# A minibinder against GrpE, mutation by mutation

The starting design is a 64-residue minibinder with two helices and three strands, set against the nucleotide exchange factor GrpE from a Bacteroidota bacterium. Its first strand pairs with the target's edge strand, its other strands lie against the target's helices, and its own helices cover an aromatic patch. All structures and binding outcomes here are computed, and none has been measured.

Target: MSKKTKPAQTMGSPAGYLPEETKTAIEAAAQQAENETPAPSQETDPAEVNALRQEVEQLRAQIAKAPASLEDQINYFKRKQDLITRLNGISNSIFLLEKHGEDVRKEAEEDVFASEVFALKLSAKKGYSSEEDIFKFRNPAVISELISFVLARMQEKREAIEQEIAA

Starting binder: SRAEARFLEEIREALENEGEAKASELLERAKDGEIRFRLESKQALDVLFDENGDVVGYSEEEEQ

Structure prediction before any mutation:
Amino acid sequence: MSKKTKPAQTMGSPAGYLPEETKTAIEAAAQQAENETPAPSQETDPAEVNALRQEVEQLRAQIAKAPASLEDQINYFKRKQDLITRLNGISNSIFLLEKHGEDVRKEAEEDVFASEVFALKLSAKKGYSSEEDIFKFRNPAVISELISFVLARMQEKREAIEQEIAA
Amino acid sequence: SRAEARFLEEIREALENEGEAKASELLERAKDGEIRFRLESKQALDVLFDENGDVVGYSEEEEQ
């Protein structure tokens, strides 16, 4: 009876740990890039040398994007976690502002005199000092236009956060 | 930035549409700090902008 052919299961990877295979692959690629210092080729084509240099630059860029040490991996996760928290926060704000903005838009379409239901306050905070009120918008049409602009800016910010997470 | 210029221009136009004769002066006062919009209704919602017009925060003061 042959021994059971159990794949040497290097036991299950710890959940939540960065994949060691990714780190190993990056280290191997870096070593391969160094080992690919142009060999002493007797007949070096300038186009071939240029292609090799482009390939080395691409490999170096890939290596530079990956975490190199455990400390770097911890900081990488910490940054990703912070970005995800910001993403969830801004997504909730966008949802709430869209909900309230629709109600304002409906009032603006109904030609309601400066309704006392909605007002938009513009203020500025100077450093550590208290907030200074600048103006209060009461016209629903003006408020609705400002809310639409604010939403567009928040959506741009959300997209920027998403792009940072994917990087 | 262009986004900052558009942000400030939208605020200026909104001030003018409310009939405010000193819209440019009010905009200059608003630019002195972090700009905050607060939608006041039965449920308040704040949106805070930095000096570049980027969203940096939000809050609600009352139960949702």

Residues numbered up to 64 belong to the binder, and higher numbers to the target. Each design is compared with the baseline, the best design up to that point.

## The binder's sheet

Q: Is E60I, on strand 3, predicted to weaken or strengthen the binder's grip?

A: To strengthen it. Glutamate only grazes the target's L96, whereas isoleucine rests against it, and a nonpolar side chain probably suits that leucine better than a charge. E60I enters the baseline.

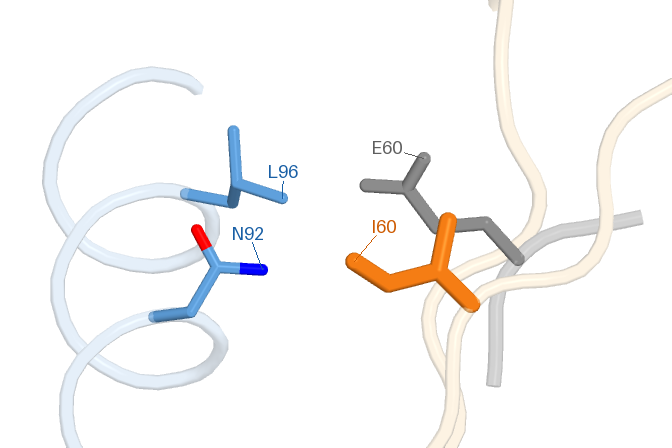
E60I beside the target's N92 and L96, with the old side chain gray, the new one orange and target residues blue. The close-ups each come from a single predicted structure, whose polar contacts are dashed; the text follows the consensus of the predictions, so the two can differ.

Q: What is the computed verdict on L39A, on strand 1: help, hindrance or neither?

A: A major hindrance. Leucine nestles among the target's H100, F118, L120 and I147. The alanine version cannot be placed reliably on the target, perhaps because a methyl group leaves this largely hydrophobic pocket empty.

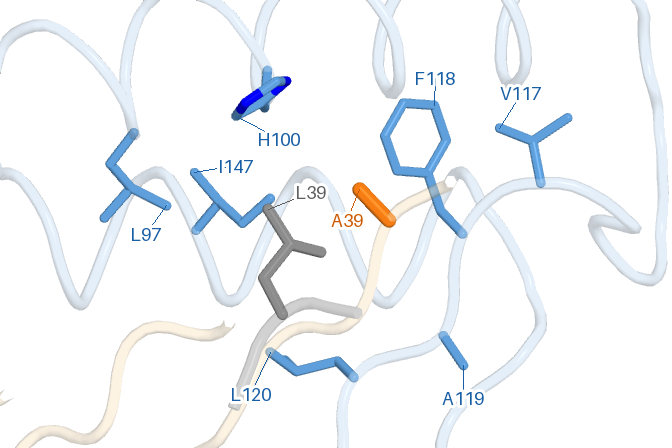
L39A laid onto the earlier design's pose, with target residues including H100, F118, L120 and I147.

Q: Where does L45G, on strand 2, rank in predicted binding?

A: Far below the baseline. Leucine covers the target's L96, L97 and H100, and with glycine no dependable pose emerges. Removing the side chain likely costs that packing and loosens the strand too.

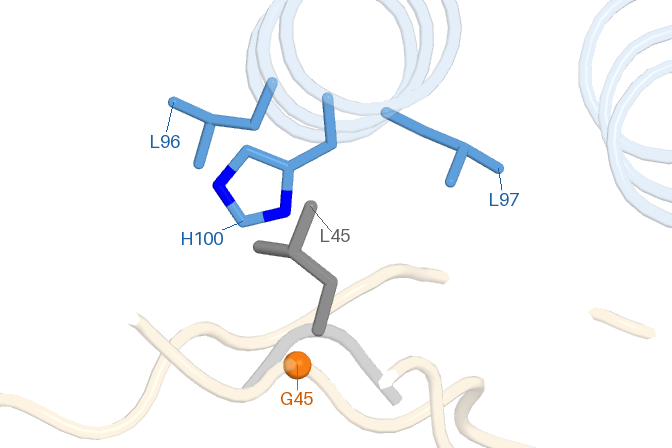
L45G near the target's L96, L97 and H100.

## The binder's helices

Q: Is N17L, on helix 1, a predicted upgrade?

A: Yes. Asparagine hardly reaches the target's V142, while leucine sits against it. Leucine also favors a helix more than asparagine does, so packing and stability may both contribute. N17L is kept.

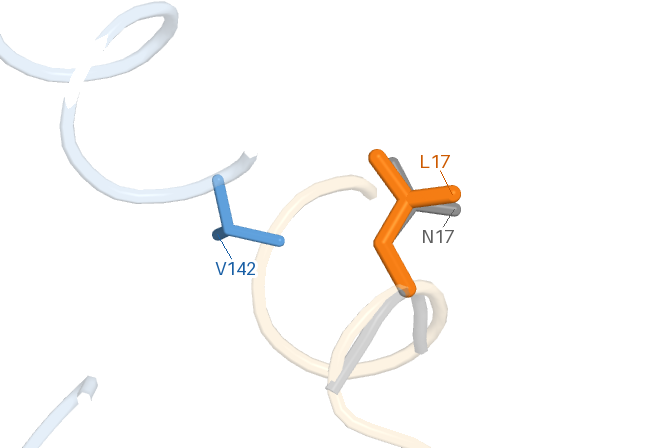
N17L beside the target's V142.

Q: Would L26I/G33A, in helix 2 and the following loop, be expected to outcompete the baseline?

A: Plausibly, yes. I26 retains leucine's contacts with the target's I134 and F135 and adds F137. A33 leans on the target's K126, which glycine only brushed. Elsewhere, the binder's E10 gains a salt bridge to R153. The mutations arrive together, so neither can claim the credit, and both are kept.

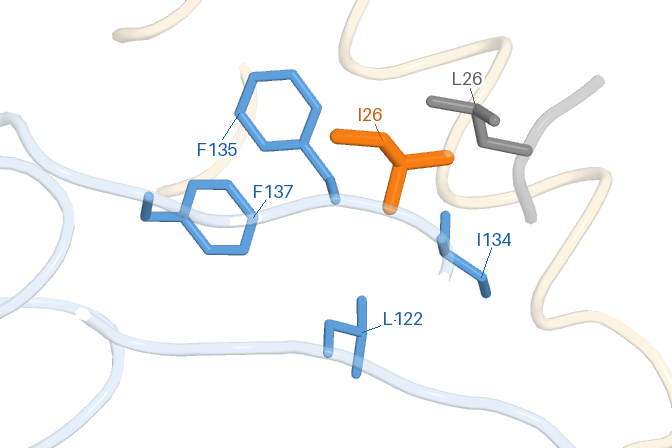
L26I with the target's L122, I134, F135 and F137.

Q: Does I11L, on helix 1, strengthen the modelled hold?

A: Yes, it does. Isoleucine touches the target's L146 and F149, and leucine only F149, so the local contacts do not explain the gain. The binder's A14 and F37 now meet F149 as well, suggesting that leucine lets the helix settle better around that ring. I11L joins the baseline.

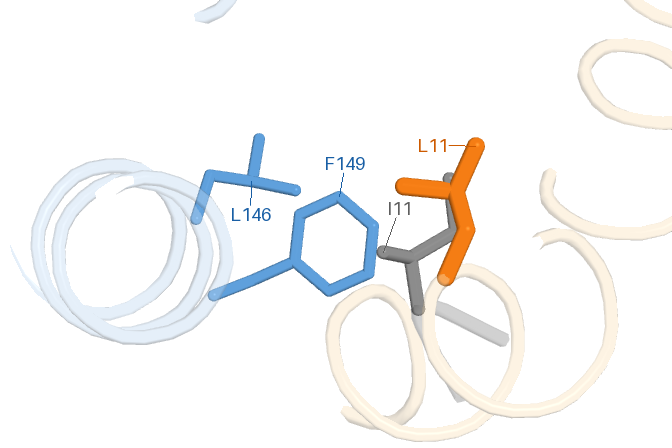
I11L near the target's L146 and F149.

## Polar contacts at the rim

Q: Should we expect Q43E, on strand 2, to loosen or tighten the grip?

A: Neither: predicted binding is essentially unchanged. Glutamine hydrogen-bonds to the target's H100, and glutamate lies against L96 instead. That hydrogen bond seems dispensable, or else offset by the new packing. The baseline keeps Q43.

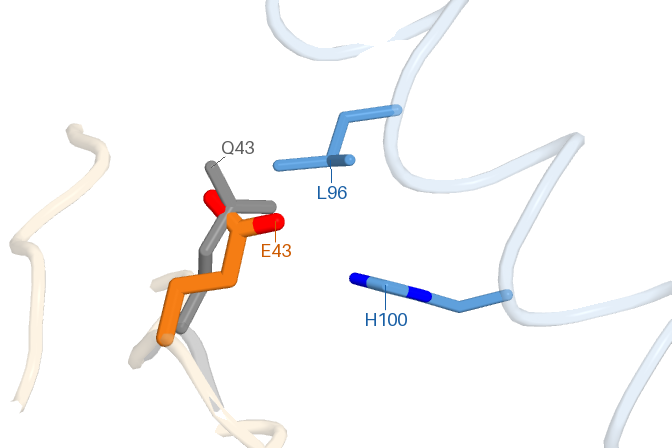
Q43E near the target's L96 and H100.

Q: Is R29K, on helix 2, computed to help, hinder or do neither?

A: To hinder. Arginine hydrogen-bonds to the target backbone at D133 and I134. Lysine still touches I134 and forms a salt bridge with E132, but loses those bonds. Arginine's broad guanidinium group probably offers something that positive charge alone cannot replace.

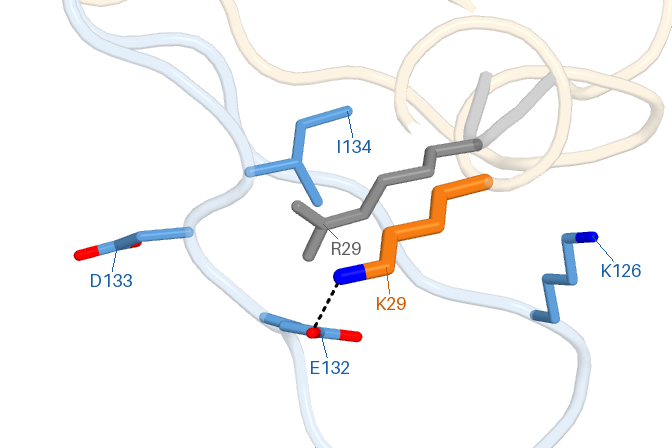
R29K with the target's K126, E132, D133 and I134.

## Helices and loops around the aromatic patch

Q: How does L17G, on helix 1, rank in the predictions?

A: Far below the baseline. By now leucine rests on the target's A141, while glycine makes no lasting contact. Helix 1 also appears to shift: L11 and A14 move from the target's F149 toward F137, and the E10–R153 salt bridge breaks. As with asparagine, poor packing and a weak helix preference may be responsible.

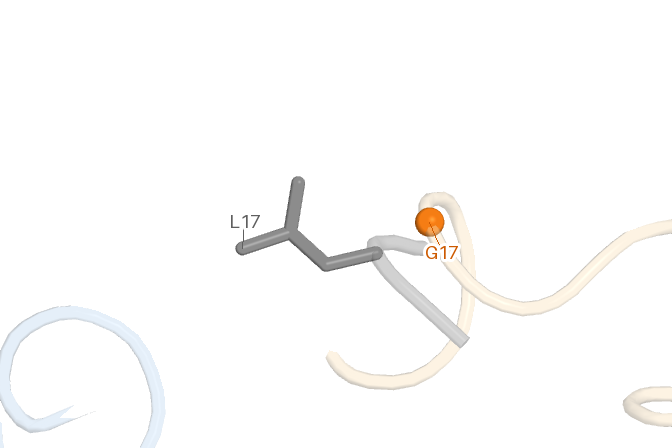
L17G with the old binder laid onto the new pose and no target residue close enough to draw.

Q: Is I26V, on helix 2, a modelled upgrade?

A: No, a steep downgrade. Valine keeps the target's I134 and F135 but no longer reaches F137, and helix 1 shifts away from F149 again. Since valine shares isoleucine's branching, the missing carbon is the likely cause.

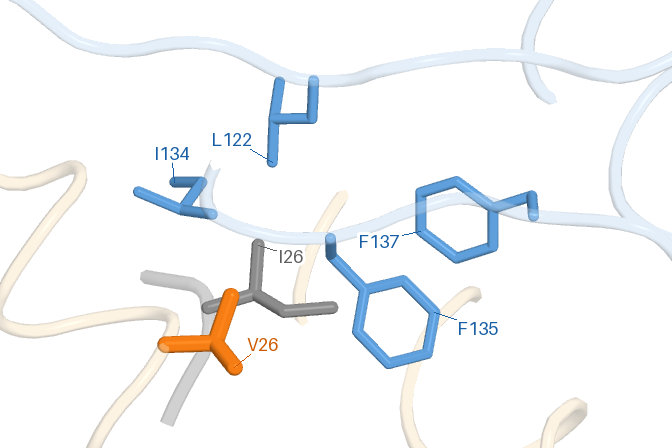
I26V with the target's L122, I134, F135 and F137.

Q: Would E18L/S41A, in helix 1 and the loop after strand 1, be expected to beat the baseline?

A: No, it would plausibly lose. L18 touches the target's F137 and V142 just as glutamate does. A41 keeps F118 and adds H100, while the binder's L39 loses F118. These contacts offer no clear explanation, and neither mutation can be blamed separately.

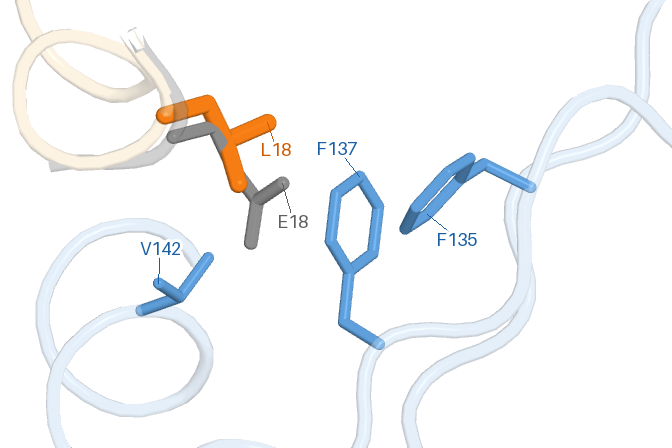
E18L beside the target's F135, F137 and V142.

Q: Does D32Q, in the loop before strand 1, strengthen predicted binding?

A: No, it weakens it. Both side chains only skim the target's K126, so direct contact says little. Losing a negative charge near that lysine could matter, as could the shift of helix 1 away from F149, which recurs here.

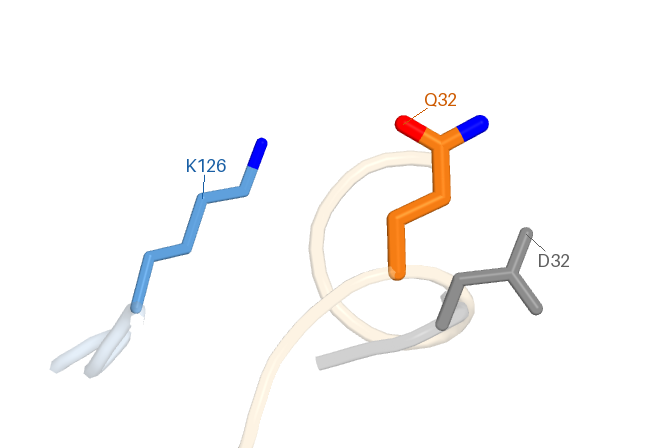
D32Q near the target's K126.

Q: Does D54W, in the loop before strand 3, weaken or strengthen the computed grip?

A: It weakens it. In the baseline, aspartate has no consistent target partner, and tryptophan merely grazes the target's E156. The cause is uncertain, but a large ring with nowhere to bury itself may be a poor trade for a loop-friendly aspartate.

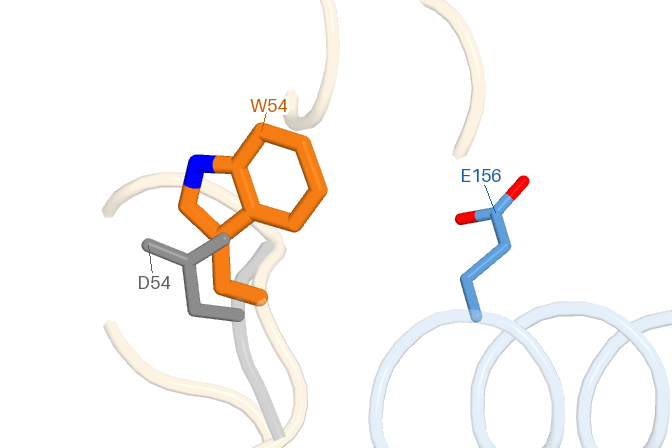
D54W near the target's E156.

## Packing between the helices and sheets

Q: What do the predictions make of L15V, on helix 1: help, hindrance or neither?

A: A severe hindrance. Leucine spans the target's F137 and L146, whereas valine touches F135 and F137, and helix 1 again leaves F149. Valine is shorter and less comfortable in a helix, and either trait could unsettle this packing.

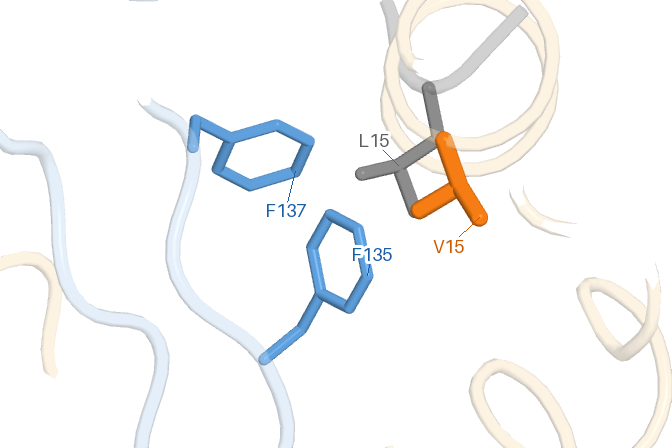
L15V with the old binder laid onto the new pose, beside the target's F135 and F137.

Q: Where does E10Q/L45M, in helix 1 and strand 2, fall in predicted binding?

A: Far below the baseline. Q10 stays on the target's F149 but, being uncharged, cannot form the salt bridge to R153. M45 keeps L97 and gives up L96 and H100. L11 and A14 also leave F149. Either mutation could be costly, and this design cannot separate them.

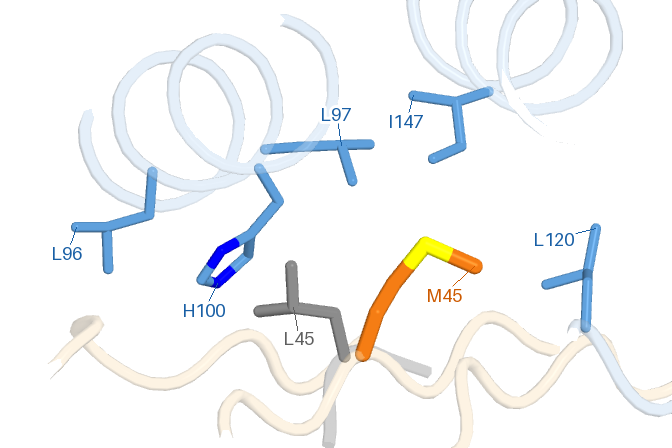
L45M with target residues including L96, L97 and H100.

Q: Is F37M, on strand 1, a predicted upgrade?

A: No, a downgrade. Phenylalanine lies among the target's L120, L122, F149 and V150. Methionine keeps L122 and V150 and finds L146, but loses L120 and F149, and helix 1 shifts once more. A rigid ring probably fills this space better than a flexible chain.

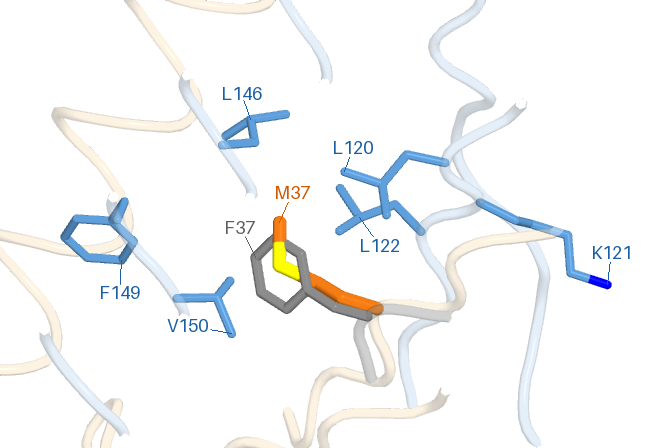
F37M among target residues including L120, L122, L146, F149 and V150.

## What GrpE wants from a binder

The best design carries I11L/N17L/L26I/G33A/E60I. It is predicted to bind far better than the start, with a confidently modelled interface.

Final binder: SRAEARFLEELREALELEGEAKASEILERAKDAEIRFRLESKQALDVLFDENGDVVGYSIEEEQ

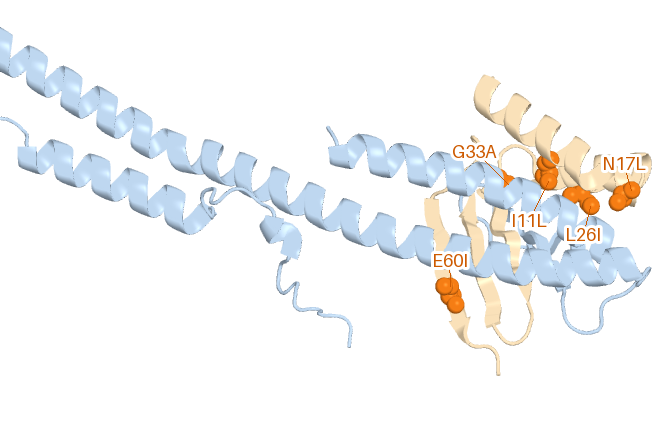
The final complex, with the target pale blue, the binder pale orange and side chains that differ from the start as orange spheres.

The predictions favor a binder strand paired with the target's A119 to K125 and flanked by well-fitted hydrophobic side chains. On the binder's sheet, that means leucine at 39 for the pocket around L120 and I147, leucine at 45 and isoleucine at 60 near L96, and phenylalanine at 37 between L120 and F149.

On the binder's helices, they favor leucine at 11, 15 and 17 and isoleucine at 26, covering the target from I134 to F149. Arginine is preferred at 29 for its bonds to the target backbone. Glutamate at 10 bridges to R153, although it is never mutated alone, and position 43 accepts glutamine or glutamate.

The predictions argue against shrinking those hydrophobic side chains to valine, alanine or glycine, and against replacing the loop aspartates with glutamine at 32 or tryptophan at 54. Many weaker designs also draw helix 1 away from the target's F149, so that contact is worth checking even after a distant mutation.